# Reading a nanobody interface on an NfeD-like domain

A methionine at the very tip of the target chain marked one end of this binding site, and the starting nanobody touched it through both packing and hydrogen bonds. The target was an NfeD-like C-terminal domain-containing protein from Gammaproteobacteria, possibly represented here by a single domain. Nothing was measured at the bench: every structure and outcome below came from computational prediction.

Target sequence: MEFVEIELTQGNINNNHLYLSSVLEFFPPDSIGGSNESSLAPRVLEVHSGIASPVRTDIAGDKKIFRRRAWIGEFFEVHNLAAGDRVVIEKTGTDRYHVYPKRT

Starting nanobody: QVQLVESGGGLVQAGGSLRLSCAASGRTSSINNIGWFRRAPGKEREFVATILWPSGSEFYTDSVKGRFTISRDHAKNTVSLQMNSLRPEDTAVYYCAARIGKTTYVEMDKYDYWGQGTRVTVSA

Co-folded model of the target and the binder:
Amino acid sequence: MEFVEIELTQGNINNNHLYLSSVLEFFPPDSIGGSNESSLAPRVLEVHSGIASPVRTDIAGDKKIFRRRAWIGEFFEVHNLAAGDRVVIEKTGTDRYHVYPKRT
Amino acid sequence: QVQLVESGGGLVQAGGSLRLSCAASGRTSSINNIGWFRRAPGKEREFVATILWPSGSEFYTDSVKGRFTISRDHAKNTVSLQMNSLRPEDTAVYYCAARIGKTTYVEMDKYDYWGQGTRVTVSA
């Protein structure tokens, strides 16, 4: 089992973004693409949020977020997440990641 | 270089409590997490609990969840394991271990520094 932890800021909550900047080295370098979909990375990740079907996505290199991010707002809302709360990203397979809140 | 020293082991009756301590010294600023492992007689070492050094987030193996509490004292570079509701199955040598880096692992082969261990015996 291997994982990293992200502390949410008000900016995360306000923008419905999960910023990966502090933990970017946890992900394969070839999963980091350009700023838009015309620059998709050659390697996509399977991201399991527990609130919907898994999402296949690369990481957008400009903002350092999962490119397919529509689930983030619902994820924050379902789990009542706010600034100061923590999110765990656990690697569960070669390109498979689970994202879940850290309970206090 | 990091040195780890465990203390607090001993003999206790089932249902009792013990508090283990792990004192870290040396270049502790790069520690990602400190974990507790245990080796029961005739078994391999297994993960018990870890605490992330910067955030204080705690993670436990299922068999100790709700009974054991890991905590840290930043000022003293000390990690403690409060063990409540002890069972004979908790009998083991307990080790603390430190990992350098940014990713947290529960696998013992990912830990860089180890203490000598402290024996815990829980009698029926």
């Amino acid at each position: 089992m291997e994982f990293v932890e992200i502390e949410l800021t008000q900016g995360n909550i306000n923008n419905n973004h999960l910023y990966l900047s502090s933990v970017l080295e946890f992900f394969p370098p070839d999963s980091i693409g350009g700023s838009n979909e015309s620059s998709l990375a050659p390697r996509v990740l399977e991201v399991h949020s527990g609130i919907a079907s898994p999402v296949r996505t690369d990481i957008a290199g400009d903002k350092k977020i999962f490119r397919r991010r529509a689930w983030i707002g619902e994820f924050f809302e379902v789990h009542n997440l706010a600034a100061g709360d923590r999110v765990v990203i656990e690697k569960t397979g070669t390109d498979r990641y689970h994202v879940y809140p850290k309970r206090t | 270089q990091v040195q780890l020293v465990e203390s607090g082991g001993g003999l206790v009756q089932a249902g009792g409590s013990l508090r283990l301590s792990c004192a870290a010294s040396g270049r502790t600023s790069s520690i990602n997490n400190i974990g507790w492992f245990r080796r029961a007689p005739g078994k391999e070492r297994e993960f018990v609990a870890t605490i992330l050094w910067p955030s204080g987030s705690e993670f436990y193996t299922d068999s100790v969840k709700g009974r054991f509490t890991i905590s840290r004292d930043h000022a003293k570079n000390t990690v403690s394991l409060q063990m409540n509701s002890l069972r004979p199955e908790d009998t083991a040598v307990y080790y603390c271990a430190a990992r350098i880096g940014k990713t947290t692992y529960v696998e013992m082969d990912k830990y860089d520094y180890w203490g000598q261990g402290t024996r815990v015996t829980v009698s029926a």

Residues are numbered sequentially along each chain, without an antibody numbering scheme. In the starting model, binder residues 104 to 107 of CDR3 ran alongside the target's Met1, Glu2 and Phe3, while binder residues 102 and 103 reached Glu25 and Phe26 in a target helix. CDR2 met the target's Phe3, Glu5, Arg86 and Lys102. Each variant was built on, and compared with, the best design so far, called the reference.

## 1. Glu107Ile

The Glu107Ile variant ranked worse than the starting design, which remained the reference. The CDR3 glutamate had rested against the target's Met1 and hydrogen-bonded to its backbone. An isoleucine side chain cannot make that bond, a plausible cause of the loss, although the variant could not be placed reliably on the target.

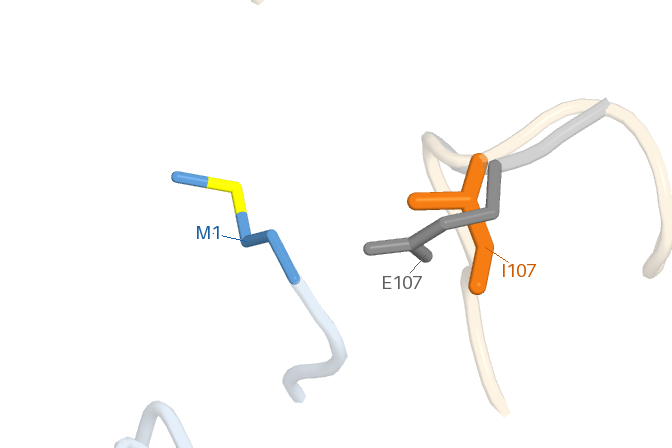
Glu107Ile is overlaid on the reference pose, with the old side chain in gray, the new one in orange and the target's Met1 in blue. Each close-up shows one of several predicted models, with close polar atoms joined by dashes; the text goes by what most predictions agree on, which may be fewer bonds.

## 2. Thr103Ile + Thr104Val

Thr103Ile + Thr104Val brought a large predicted gain and became the reference. In CDR3, Thr103 had packed against the target's Phe26, whereas Ile103 also reached Val4 and Glu25. Val104, like the threonine before it, lay against the target's Phe3 and shared a main-chain hydrogen bond with it. Better filling of a largely nonpolar patch by isoleucine was a reasonable explanation, but the substitutions came together, so neither could take the credit alone.

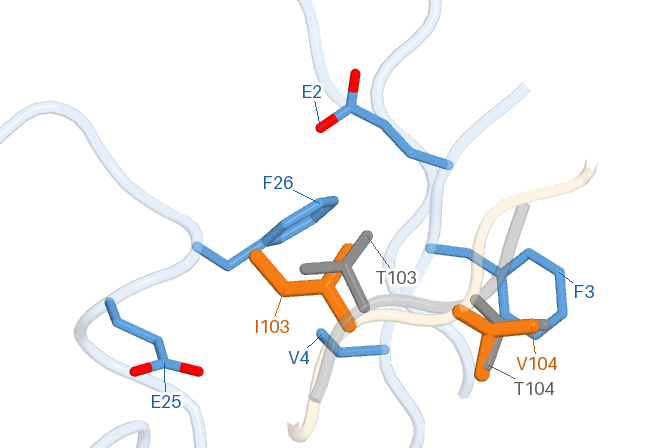
Thr103Ile + Thr104Val is shown with target residues Glu2, Phe3, Val4, Glu25 and Phe26.

## 3. Ile103Arg + Glu107Met

The predicted effect of Ile103Arg + Glu107Met was strongly negative. No dependable binding geometry emerged. Arginine would bring a charge to where isoleucine had met the target's Val4 and Phe26, and methionine would forfeit glutamate's hydrogen bond to the target's Met1. Either or both could have been responsible.

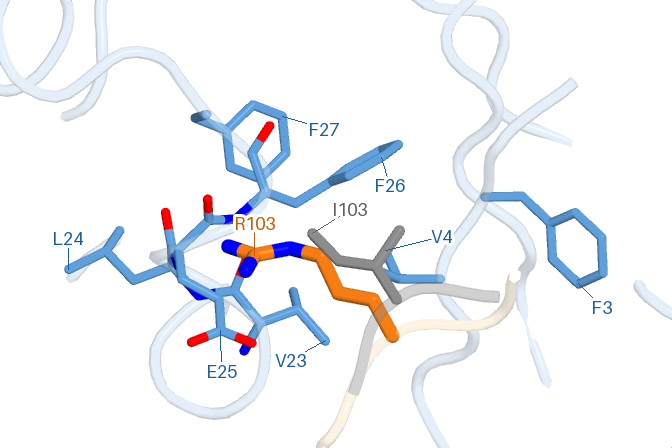
Ile103Arg is overlaid on the reference pose among target residues including Val4, Glu25 and Phe26.

## 4. Lys102Gly

Lys102Gly was predicted to diminish binding sharply. This CDR3 lysine had only grazed the target's Phe3, Val4, Ser22 and Glu25, so lost contacts hardly explained the size of the effect. Glycine may have made the loop too flexible, but the modelled complex was too uncertain to tell.

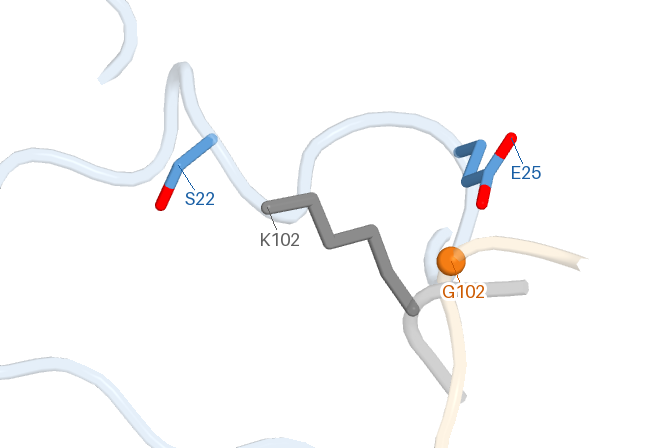
The binder's Lys102Gly appears beside target residues Ser22 and Glu25.

## 5. Ile103Ala

With Ile103Ala, the nanobody was expected to be a much weaker binder. Its position on the target became uncertain, and alanine's methyl group was probably too short to span the target's Val4, Glu25 and Phe26 as isoleucine had. This single substitution supported an important role for the isoleucine side chain.

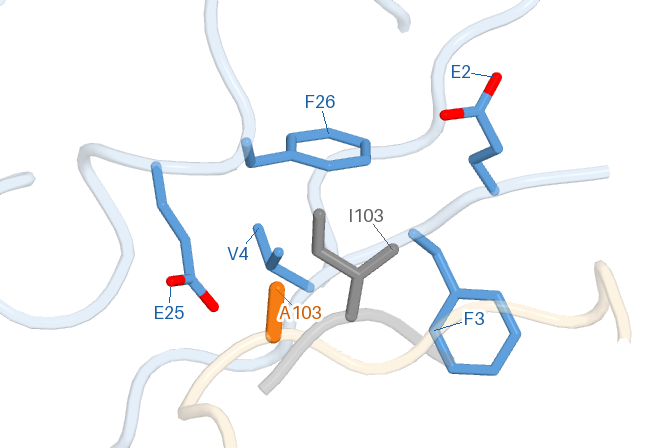
Ile103Ala is drawn with the target's Glu2, Phe3, Val4, Glu25 and Phe26.

## 6. Lys102Met + Ile103Trp

Lys102Met + Ile103Trp ranked far worse than the reference. Both new side chains were hydrophobic, yet the prediction settled on no convincing arrangement. Tryptophan may have been too bulky for the space by the target's Val4 and Phe26, although its effect could not be separated from that of methionine.

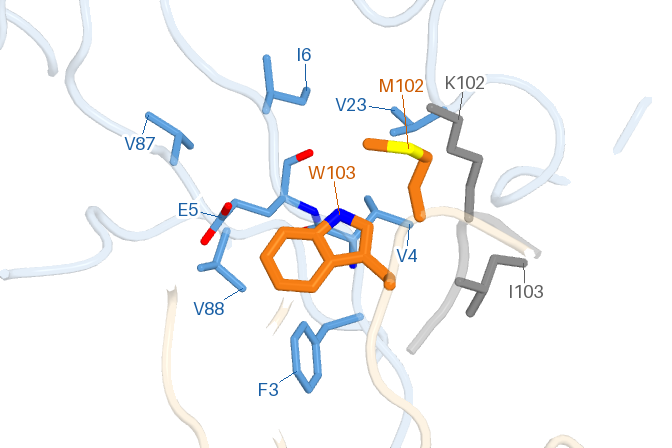
Lys102Met + Ile103Trp is superimposed on the reference pose near target residues including Phe3, Val4, Ile6 and Val23.

## 7. Ser57Gly

A large predicted loss followed Ser57Gly in CDR2. The serine had hydrogen-bonded to the target's Glu5 and leaned against the target's Lys102. Glycine has no hydroxyl to offer a carboxylate and also loosens the backbone, either of which might explain why the variant lacked a reliable placement.

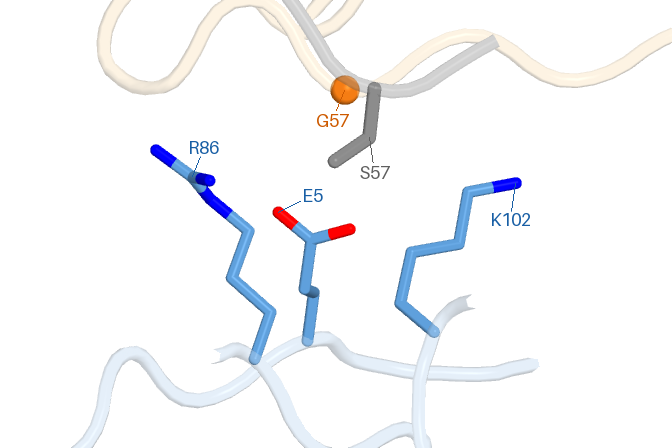
Ser57Gly is shown with the target's Glu5, Arg86 and Lys102.

## 8. Ser55Trp + Ser57Arg

Ser55Trp + Ser57Arg was predicted to diminish binding greatly. Both CDR2 serines had hydrogen-bonded to the target's Glu5, with Ser55 against target Arg86 and Ser57 against target Lys102. The new contacts could not be read with confidence. Large side chains probably fitted this polar spot poorly, and its basic residues may have repelled the arginine.

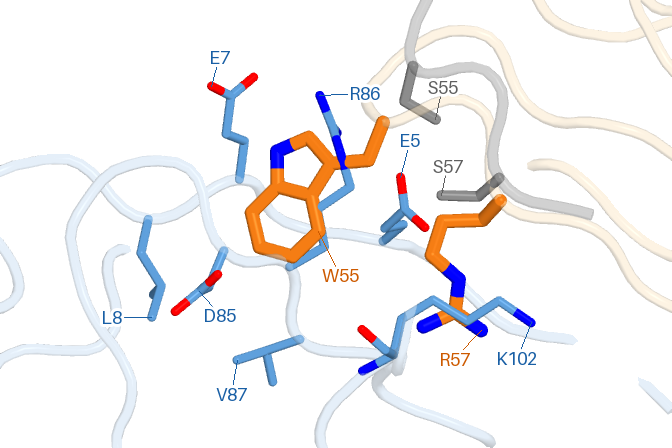
Ser55Trp + Ser57Arg is overlaid on the reference pose, with target residues including Glu5, Arg86 and Lys102.

## 9. Lys102Val

Lys102Val ranked better and was carried forward in the new reference. Where the binder's lysine had only brushed the surface, valine packed against the target's Val23 and Glu25. A short, branched side chain may have sat more snugly beside the helix, and it may also have steadied CDR3, consistent with the earlier loss for glycine.

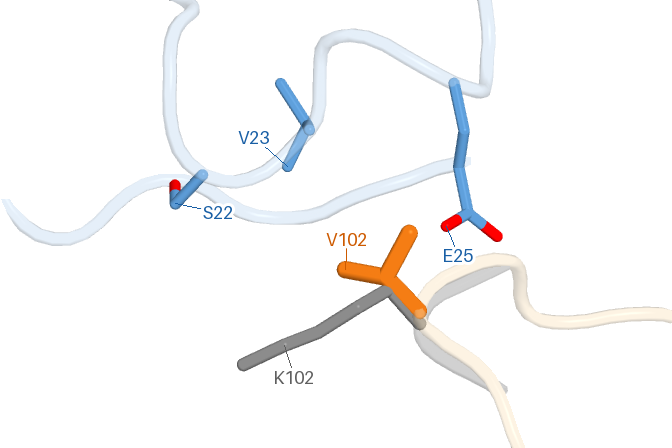
The binder's Lys102Val is drawn beside target residues Ser22, Val23 and Glu25.

## 10. Glu107Asn

For Glu107Asn, the predicted effect was strongly negative. Glutamate's hydrogen bond to the backbone of target Met1 disappeared, and asparagine made no lasting contact in its place. Asparagine can form hydrogen bonds but is shorter and uncharged. Together with the isoleucine result, this suggested that the position needed glutamate's reach, its charge or both.

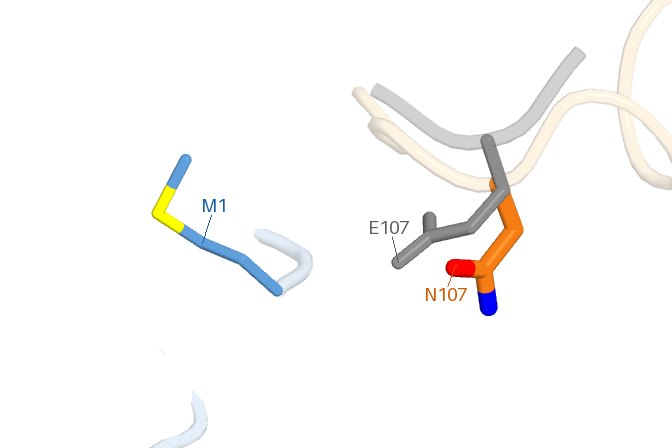
Glu107Asn appears with the target's Met1.

## 11. Val104Ser + Glu107Asn

The Val104Ser + Glu107Asn variant was expected to be a far weaker binder. Ser104 kept the main-chain hydrogen bond and packing with the target's Phe3, and the binder's Leu52 gained contact with that same residue, but Asn107 only skimmed target Met1. Since Glu107Asn alone had already caused a large predicted loss, the result said little about serine.

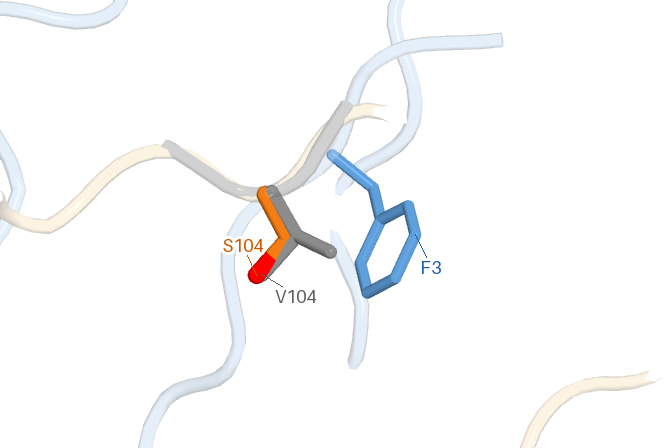
Val104Ser is shown against the target's Phe3.

## 12. Tyr105Arg

Tyr105Arg ranked much worse. The CDR3 tyrosine had lain against the target's Glu2, and although arginine could in principle pair with that glutamate, no trustworthy complex resulted. The flat aromatic ring may have supplied packing or loop support that an opposite charge could not replace.

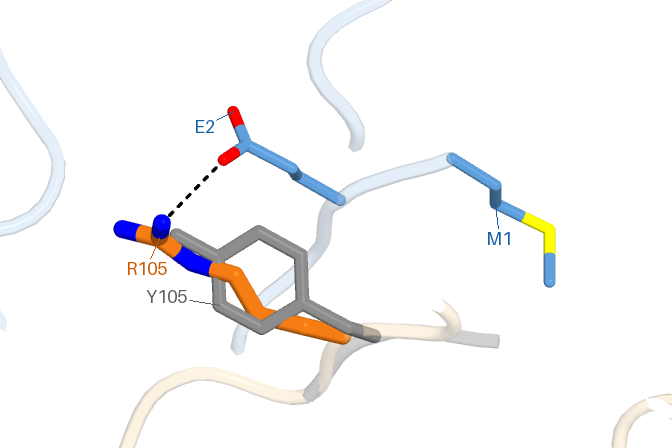
Tyr105Arg is drawn with target residues Met1 and Glu2.

## 13. Val106Trp

Val106Trp produced a large predicted loss. The CDR3 valine had packed against the target's Met1, with a hydrogen bond joining their backbones. Tryptophan has the same backbone groups, but its bulk may have kept the chains from lying close together. The variant's placement was too doubtful to confirm this.

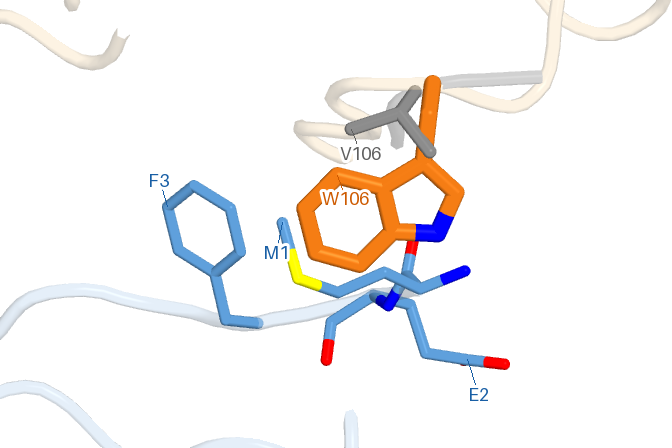
Val106Trp is superimposed on the reference pose beside the target's Met1, Glu2 and Phe3.

## 14. Val102Lys + Asp109Ser

The predicted effect of Val102Lys + Asp109Ser was negative. Restoring the binder's lysine traded valine's packing on target Val23 and Glu25 for glancing contact with Val4, Ser22 and Glu25. Further along CDR3, neither Asp109 nor Ser109 touched the target consistently. The outcome agreed with the preference for valine in variant 9, though a contribution from Asp109Ser remained possible.

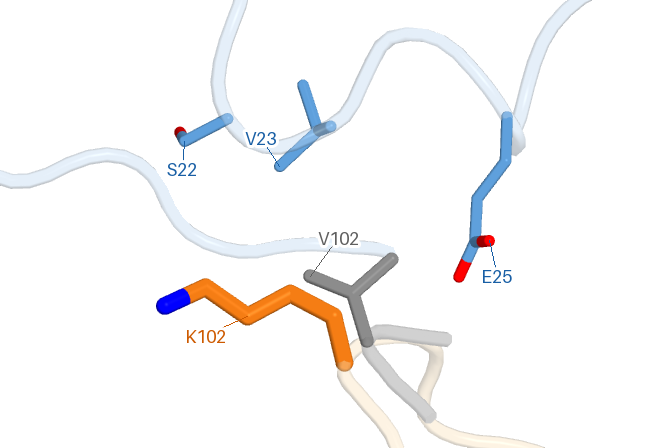
The binder's Val102Lys appears with target residues Ser22, Val23 and Glu25.

## 15. Met108Ala

Met108Ala was predicted to boost binding, and this variant became the reference. Neither side chain at this CDR3 position made persistent contact with the target, so the contacts did not explain the gain. An indirect effect on the loop's shape was one possibility.

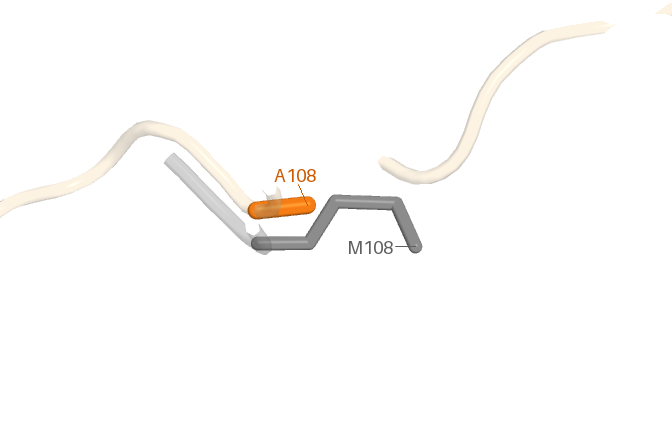
Met108Ala is shown with no target residue near enough to be drawn.

## 16. Val102Ile

Val102Ile ranked far worse and was not kept. In the current reference, the binder's Val102 packed against target Glu25, while isoleucine touched both Val23 and Glu25, so no lost contact accounted for the result. The extra carbon may have nudged neighbouring CDR3 residues out of their best fit. Touching more of the target did not guarantee a better prediction.

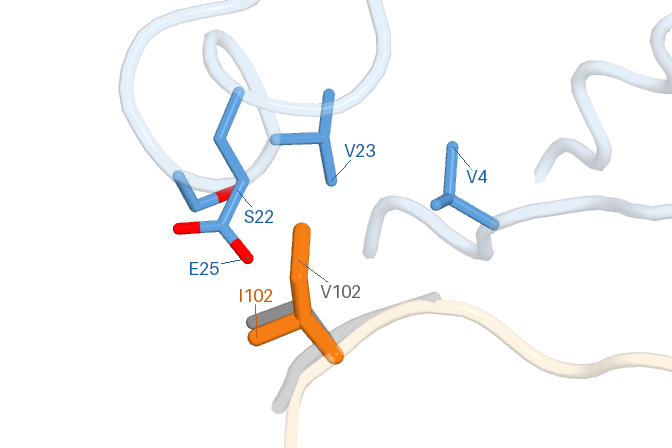
The binder's Val102Ile is drawn with target residues Val4, Ser22, Val23 and Glu25.

## The resulting design and what the target asks of it

The best design overall was variant 15, which carried Lys102Val + Thr103Ile + Thr104Val + Met108Ala. It ranked far better than the start, and its interface was predicted with confidence.

Final sequence: QVQLVESGGGLVQAGGSLRLSCAASGRTSSINNIGWFRRAPGKEREFVATILWPSGSEFYTDSVKGRFTISRDHAKNTVSLQMNSLRPEDTAVYYCAARIGVIVYVEADKYDYWGQGTRVTVSA

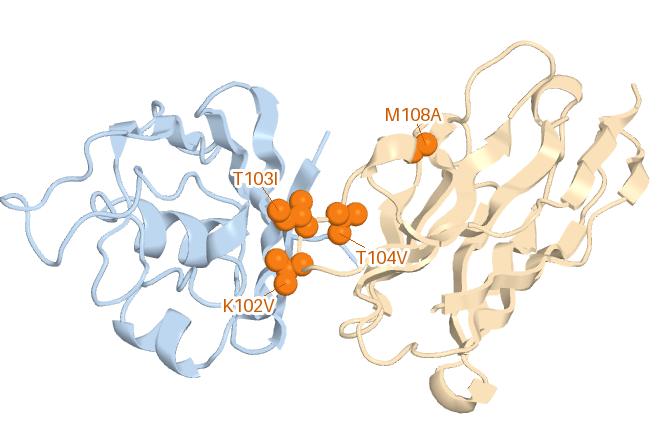
The whole final complex is shown with the target in pale blue, the binder in pale orange and the side chains that differ from the start as orange spheres.

The predictions favored a CDR3 lying along the beginning of the target chain, with the binder's Val104 and Val106 bonded backbone to backbone with target Phe3 and Met1. Around these, they preferred a compact valine at binder position 102, a medium-sized hydrophobic isoleucine at 103 against target Val4, Glu25 and Phe26, tyrosine at 105 against target Glu2, and glutamate at 107 to reach the backbone of target Met1. Alanine outranked methionine at binder position 108 without any stable contact.

In CDR2, the predictions favored keeping the small, hydrogen-bonding Ser55 and Ser57 beside target Glu5. The binder's Leu52, Glu58 and Phe59 completed the modelled interface, the last against target Phe3, Val88 and Lys102, but were never varied.

The changes to avoid, by these predictions, were glycine at binder position 57 or 102, isoleucine at 102, alanine at 103, arginine at 105, tryptophan at 106 and every tested replacement of Glu107. Tryptophan or arginine at 103, or in place of the CDR2 serines, also fared poorly, though only in paired substitutions. Overall, the modelled site favored closely sized nonpolar side chains with the surrounding hydrogen bonds left intact.